# A helical minibinder for a ferritin family protein

Our target today is a ferritin family protein from a Bacillota bacterium. The site is a mostly helical surface with some adjoining loops, where aromatic and aliphatic side chains mingle with charged ones.

Here is the target: MGNILKFALQMELDGKNFYHKLALHVKDSSHKKALLSLANDEEKHYHQIKAMLETDLNKDLDTEQLVGLQNVFQEQVFVVDYEQLSIIEIYQLALRFEELSVLFYRELAANSMDKAVKTVFIQLSEEEEMHRLQIWQLIQLLNRPEEWYPYLDL

And here is our starting binder, 63 residues with two helices: QYEYIFAEMIDALAEAILEAKENGESTDEVLDELFPTAMEVFSEILSAIFDEDDDDDDDDDDD

Backbone model:
Amino acid sequence: MGNILKFALQMELDGKNFYHKLALHVKDSSHKKALLSLANDEEKHYHQIKAMLETDLNKDLDTEQLVGLQNVFQEQVFVVDYEQLSIIEIYQLALRFEELSVLFYRELAANSMDKAVKTVFIQLSEEEEMHRLQIWQLIQLLNRPEEWYPYLDL
Amino acid sequence: QYEYIFAEMIDALAEAILEAKENGESTDEVLDELFPTAMEVFSEILSAIFDEDDDDDDDDDDD
Repeated sequence: MGNILKFALQMELDGKNFYHKLALHVKDSSHKKALLSLANDEEKHYHQIKAMLETDLNKDLDTEQLVGLQNVFQEQVFVVDYEQLSIIEIYQLALRFEELSVLFYRELAANSMDKAVKTVFIQLSEEEEMHRLQIWQLIQLLNRPEEWYPYLDL
Repeated sequence: QYEYIFAEMIDALAEAILEAKENGESTDEVLDELFPTAMEVFSEILSAIFDEDDDDDDDDDDD
């Protein structure tokens, strides 16, 4: 239980940092604001999970013994130039992040024995699914015919 | 460390987009090909975390 919540907590922190990084590389103020709003939502999820750690577990939450899982990505160091990504490609990447998040919380919910915890993970998966749909719709609008551009140039 | 696993998966997907652009390939198709692999790694990590929470005993240290 505690390791699962700590992993979820780290995933939300990674998500917040991810969207903040994307926003730094986007000059259009509407797209930057959209990405920062997503970062803020990931921070809200971070605090929800942190509260679960403090409430559902004992008072001591500073145990950080995530013992030796094989991190297969630890051998791969990527220096990615995000400035080379177009706005559509940035949202394509954001879409995959949200798909990962939905499946992650569904997996956590499926493996949770505590009904209250399971309910929170289901709710979080639904919030990430709303983000996925919003990003997907934005990609569709950016790819549509010219007549849509004047009002949705995000 | 766990704190980098998700970020590293996303960076790998971003690098695949950049390579697809350079090669004139469809970015959507490259992402669709790589995403199942990312999901498998993610599921394996979650399974190990669930097992560690249940099977975190010390008598398995001889092997």

Every structure and binding outcome you will hear about is a computed estimate, and none has been measured. Each design makes several swaps in the template, meaning the best binder so far, so we can seldom single out a cause.

## Along the two helices

We begin with Y2->Q, F6->N, T27->H and D32->Y. Once these are introduced, the binder is predicted to be weaker. In the template, binder Y2 and F6 rest on target F7 and M11 respectively, T27 hydrogen-bonds to target Q92, and D32 forms a salt bridge with target R96. Giving up two rings and a charge pair could be costly, but the variant has no reliable pose to check.

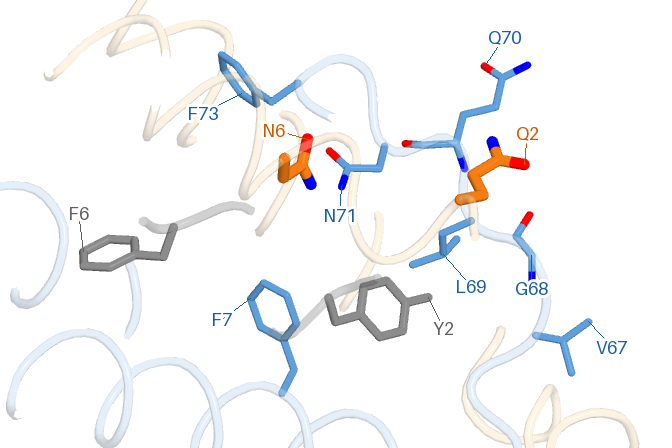
Y2->Q and F6->N, laid onto the earlier pose near target F7, L69 and F73, with old side chains gray, new ones orange and target residues blue. Only one of the repeated predictions is pictured each time, with dashes for its possible hydrogen bonds; the text counts only contacts that most of the models share.

Next, E8->Q, A12->Y, K21->T and F35->E, placed in the template, leave predicted binding about where it was. On helix 1, Q8 gains a hydrogen bond to target N71 and Y12 spreads over target F73, Q76 and F78, while T21 trades a salt bridge with target E89 for a hydrogen bond. On helix 2, E35 pairs with target R96 but sits near the like-charged target E99. Gains and losses may cancel, and we keep the template.

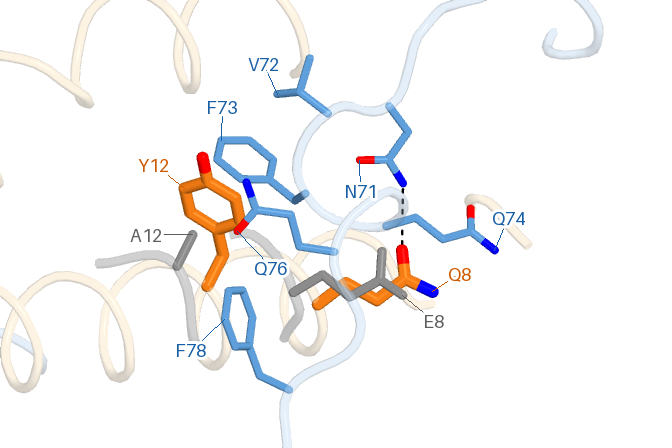
E8->Q and A12->Y beside target N71, F73, Q74, Q76 and F78.

Now take I5->L, M9->R and E15->W, all on helix 1. Put simply, we expect this binder to stick less tightly. The original residues lie against target F7, F73 and F78, respectively. Burying arginine's charge or fitting in a bulky tryptophan may be difficult, though the new placement is too uncertain to tell.

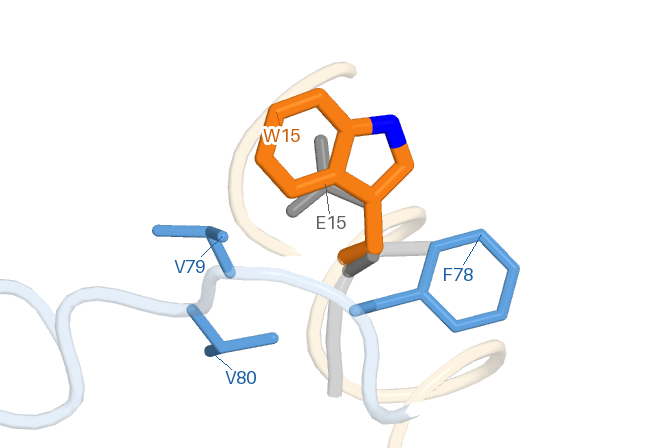
E15->W near target F78, V79 and V80.

What about A14->G, E15->P and F35->L? From what the model says, they likely diminish binding greatly, and no dependable pose emerges. Binder A14 had nestled against target Y82 and L93, and binder F35 had covered target R96, E99 and L100. Glycine and proline both destabilize helices, so I suspect that putting them side by side disrupts helix 1.

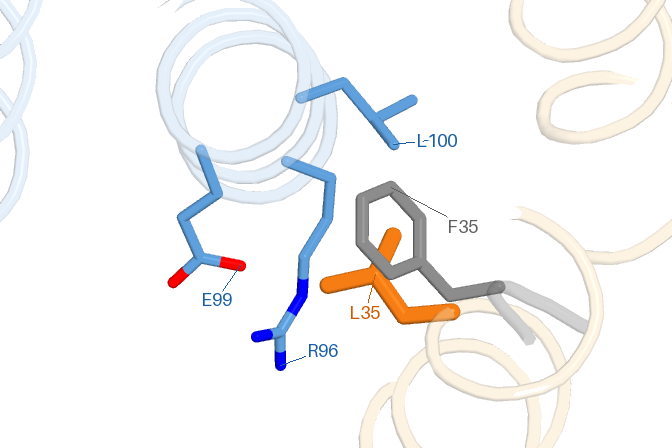
F35->L beside target R96, E99 and L100.

Once we introduce E8->R, I10->M and F50->Y, the binder becomes tighter in the prediction. Binder R8 keeps the old contact with target Q74 and adds a hydrogen bond to its backbone. The flexible M10 stays on target F18 and F97 but leaves L93, while Y50 stays on target I4 and N111 but leaves L108. The hydrogen bond is one plausible contributor, and all three swaps enter the template.

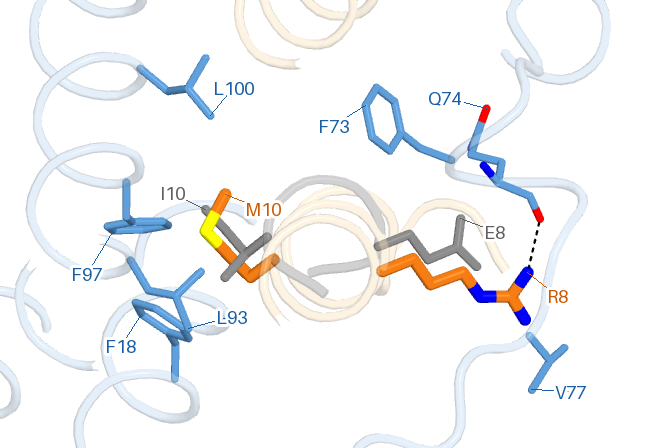
I10->M and E8->R among target F18, F73, Q74 and F97.

## The interface's edges and aromatic patches

Placing E3->F and E52->K in this template leaves computed binding essentially unchanged. In the binder's opening loop, F3 still touches target Q10 but loses the backbone hydrogen bond. On helix 2, K52 gives up a hydrogen bond to target Q65 and only grazes target N3. Those bonds seem dispensable, and the template stays.

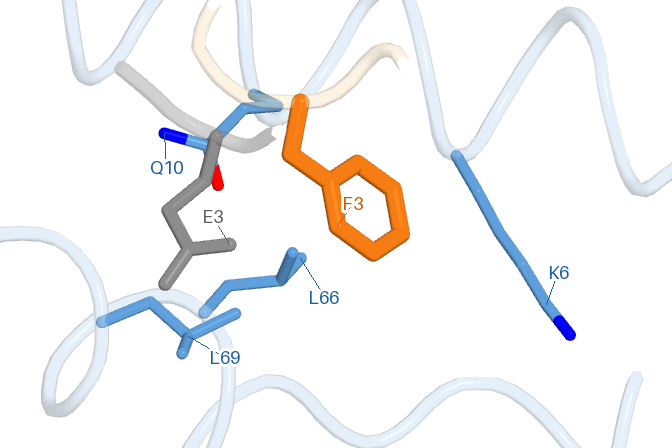
E3->F near target K6, Q10, L66 and L69, with the old binder laid onto the new pose.

The pair L18->Y and E44->M is predicted to make the binder stick far less tightly. Binder L18 had fitted against Q84 and L85 in a target loop, whereas tyrosine touches V80 and Q84 and loses L85. Position 44 on helix 2 has little target contact either way. Binder R8 also loses its hydrogen bond, so perhaps the larger ring at 18 nudges helix 1 out of place.

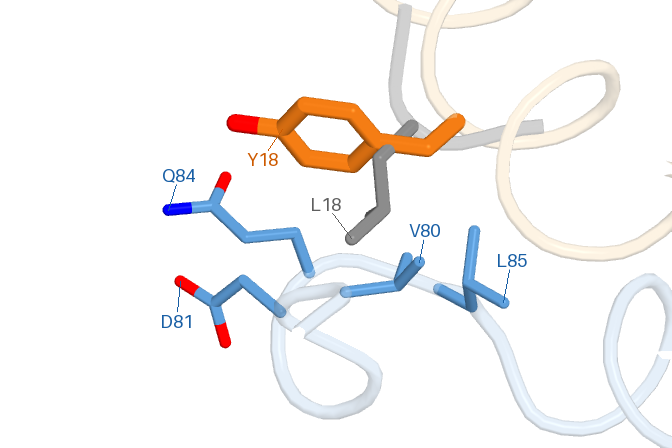
L18->Y against target V80, D81, Q84 and L85.

Then come A14->Q, L18->I, K21->Y and F42->M, which the model says likely weaken binding a great deal. We have no trustworthy pose, so consider what is replaced. Glutamine needs more room than alanine against target Y82 and L93, and isoleucine changes the shape facing target L85. Tyrosine cannot form a salt bridge with target E89, and methionine removes the ring that met target F104.

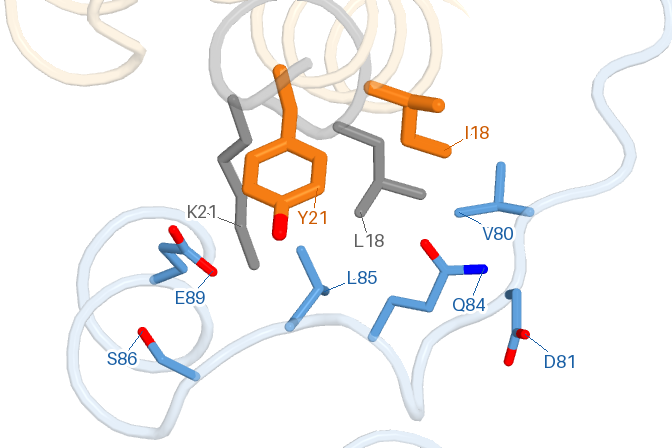
K21->Y and L18->I, laid onto the earlier pose near target Q84, L85 and E89.

With I5->F and I45->K introduced, we get a tighter predicted binder. These positions, one on each helix, touch target F7 both before and after. Phenylalanine offers ring-to-ring packing, and lysine can lay its hydrocarbon stem on the ring while its charge stays in water. Binder F6 also picks up target F97, although binder M9 and A12 lose target F73. Both swaps carry forward.

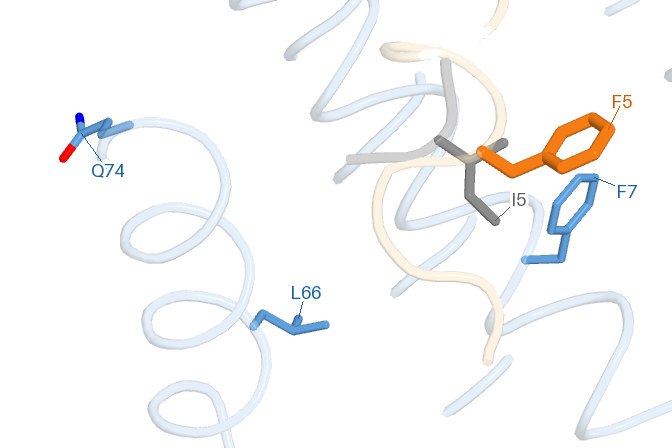
I5->F near target F7, L66 and Q74.

## Around the target's first helix

Y2->F and D53->Q, placed in the new template, leave modelled binding much as it was. Binder F2 touches the same target N3, K6 and F7 as tyrosine, suggesting the hydroxyl adds little. On helix 2, Q53 hydrogen-bonds to the backbone of target M1, N3 and I4, where aspartate bonded to M1 and N3. We adopt neither swap here.

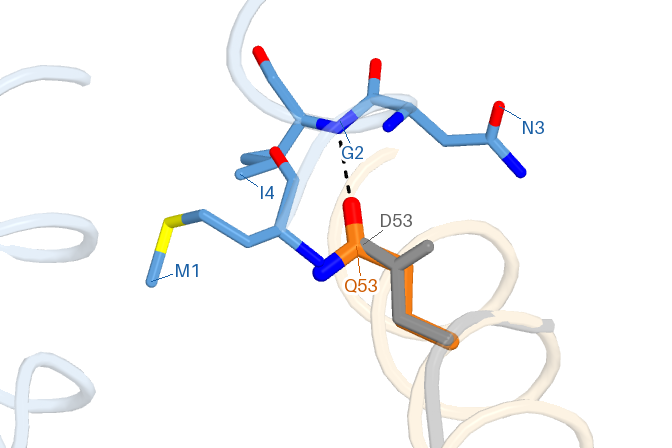
D53->Q beside target M1, G2, N3 and I4.

Consider F5->S, K21->R and K45->L. Put simply, the prediction is a much looser grip. Binder R21 preserves the salt bridge with target E89 and the hydrogen bond to the backbone of target Q84. But binder S5 and L45 both lose target F7, and I infer that uncovering this ring is the likelier problem.

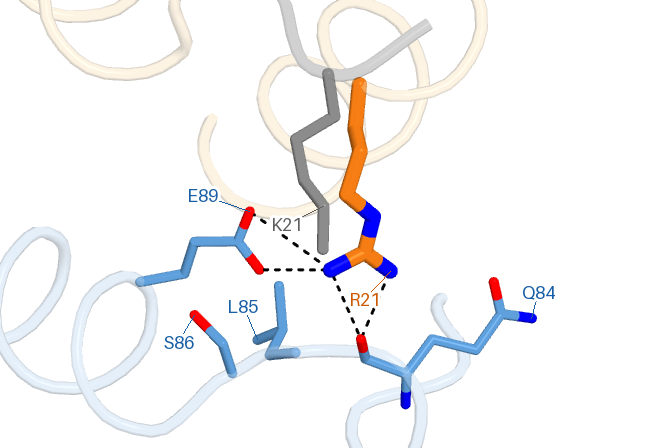
K21->R near target Q84, L85, S86 and E89.

We turn to Y2->F, Y4->G, I49->V and E52->M, which by the model's account likely enhance binding. In the opening loop, G4 gives up tyrosine's contact with target V72 and makes a backbone hydrogen bond to target D14, perhaps because glycine bends so freely. Binder F2 adds target Q10. On helix 2, V49 keeps isoleucine's partners, and M52 settles against target N3 and L69. All four join the template.

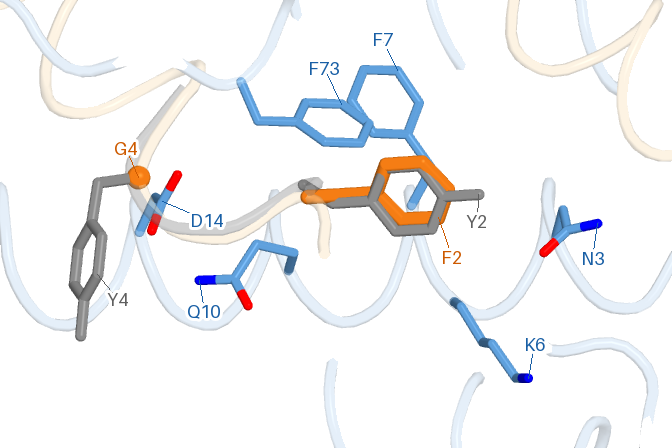
Y2->F and Y4->G near target K6, F7, Q10 and D14, with the old binder laid onto the new pose.

## The face of helix 2

Once M39->L and D53->Q are introduced, the binder is predicted to be neither tighter nor weaker. Binder L39 sits on target L103, just as methionine did. This time, however, binder Q53 merely brushes target M1, N3 and I4, losing aspartate's hydrogen bonds. The negative charge of aspartate suits the exposed backbone NH groups at a helix's start, though any cost here is small or offset. The template stands.

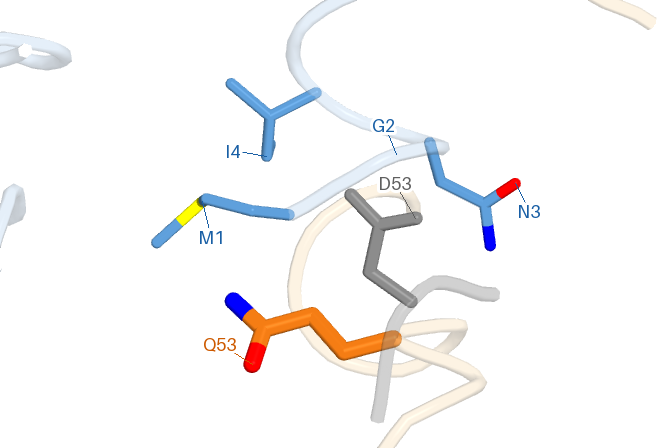
D53->Q at target M1, G2, N3 and I4.

Putting Q1->W, M39->S and F42->N into the template shifts predicted binding sharply for the worse. Binder Q1 hardly reached the target, but M39 covered target L103 and F42 met target F7, L100 and F104. Small polar side chains are poor partners for that oily surface. That remains an inference, since the variant cannot be placed with confidence.

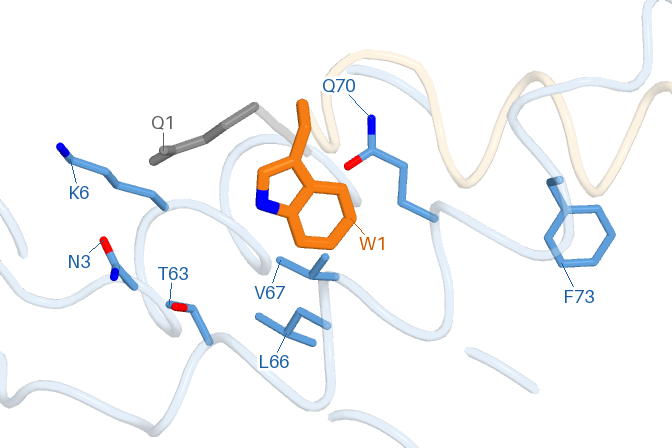
Q1->W near target N3, K6, L66 and F73.

Now we have D28->S, M39->L and D60->S. In plain terms, this binder is expected to stick more tightly. Binder L39 again rests on target L103, S28 only skims target Q92, and position 60 in the tail has no lasting contact. The contacts do not explain the gain, though shedding two negative charges from a very acidic binder might help. This becomes the template.

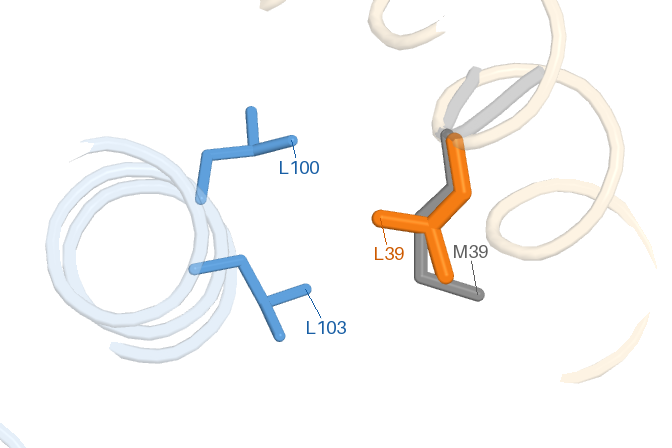
M39->L beside target L100 and L103.

From what the model says, A12->K, E15->Q and F42->S likely diminish binding severely. Binder positions 12 and 15 have little target contact before or after. At 42, serine abandons target F7 and F104 and scarcely reaches L100, and binder F5 slips off target F7 as well. The missing ring is the most plausible cause, so we keep the template.

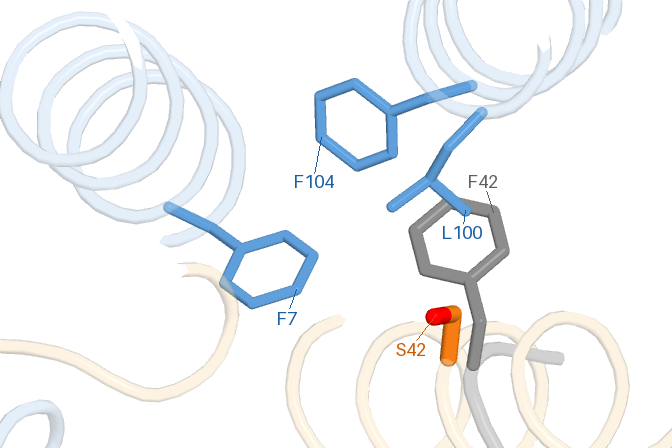
F42->S facing target F7, L100 and F104.

## What this surface asks for

The best design overall is the one completed by D28->S, M39->L and D60->S. It is predicted to bind far better than our starting point, with a confidently modelled interface.

Here is its sequence: QFEGFFARMMDALAEAILEAKENGESTSEVLDELFPTALEVFSEKLSAVYDMDDDDDDDSDDD

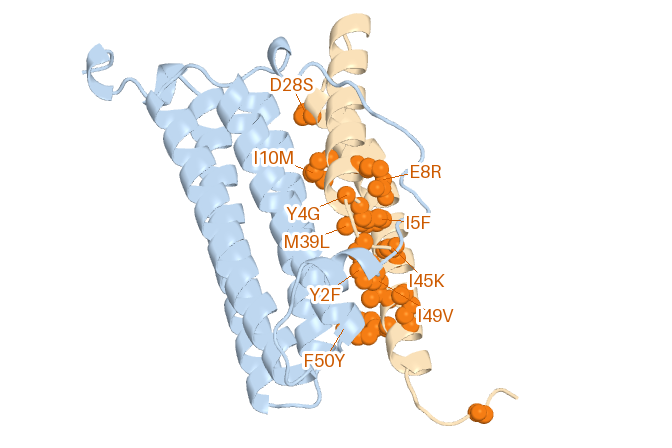
The final complex, with the target pale blue, the binder pale orange and side chains that differ from the start as orange spheres.

So what do the predictions favor? First, they favor a well-covered hydrophobic patch. Binder F5, F6, F42, L46, V49 and the stem of K45 gather around target F7, with F42 also reaching target L100 and F104. Binder L39 covers target L103, and the methionine at binder position 10 meets target F18 and F97. Every design replacing F42 fares far worse, although each carries other swaps too.

Second, they favor a snug helix 1, with a small alanine at 14 against target Y82 and L93, and leucine at 18 against target L85. Changes at either position also appear only in much weaker predicted binders.

Third, the best design keeps polar partners around this core. Binder D11 pairs with target K21, binder K21 with target E89, and binder D32 with target R96. Binder D53 caps the target's first helix, and the backbone of binder residues 5 to 7 hydrogen-bonds to target D14. Positions 21 and 53 seem to allow some variation.

For this target, then, the predictions argue against small polar residues at binder positions 5, 39 and 42, extra bulk at 14 and 18, and helix breakers in the middle of helix 1.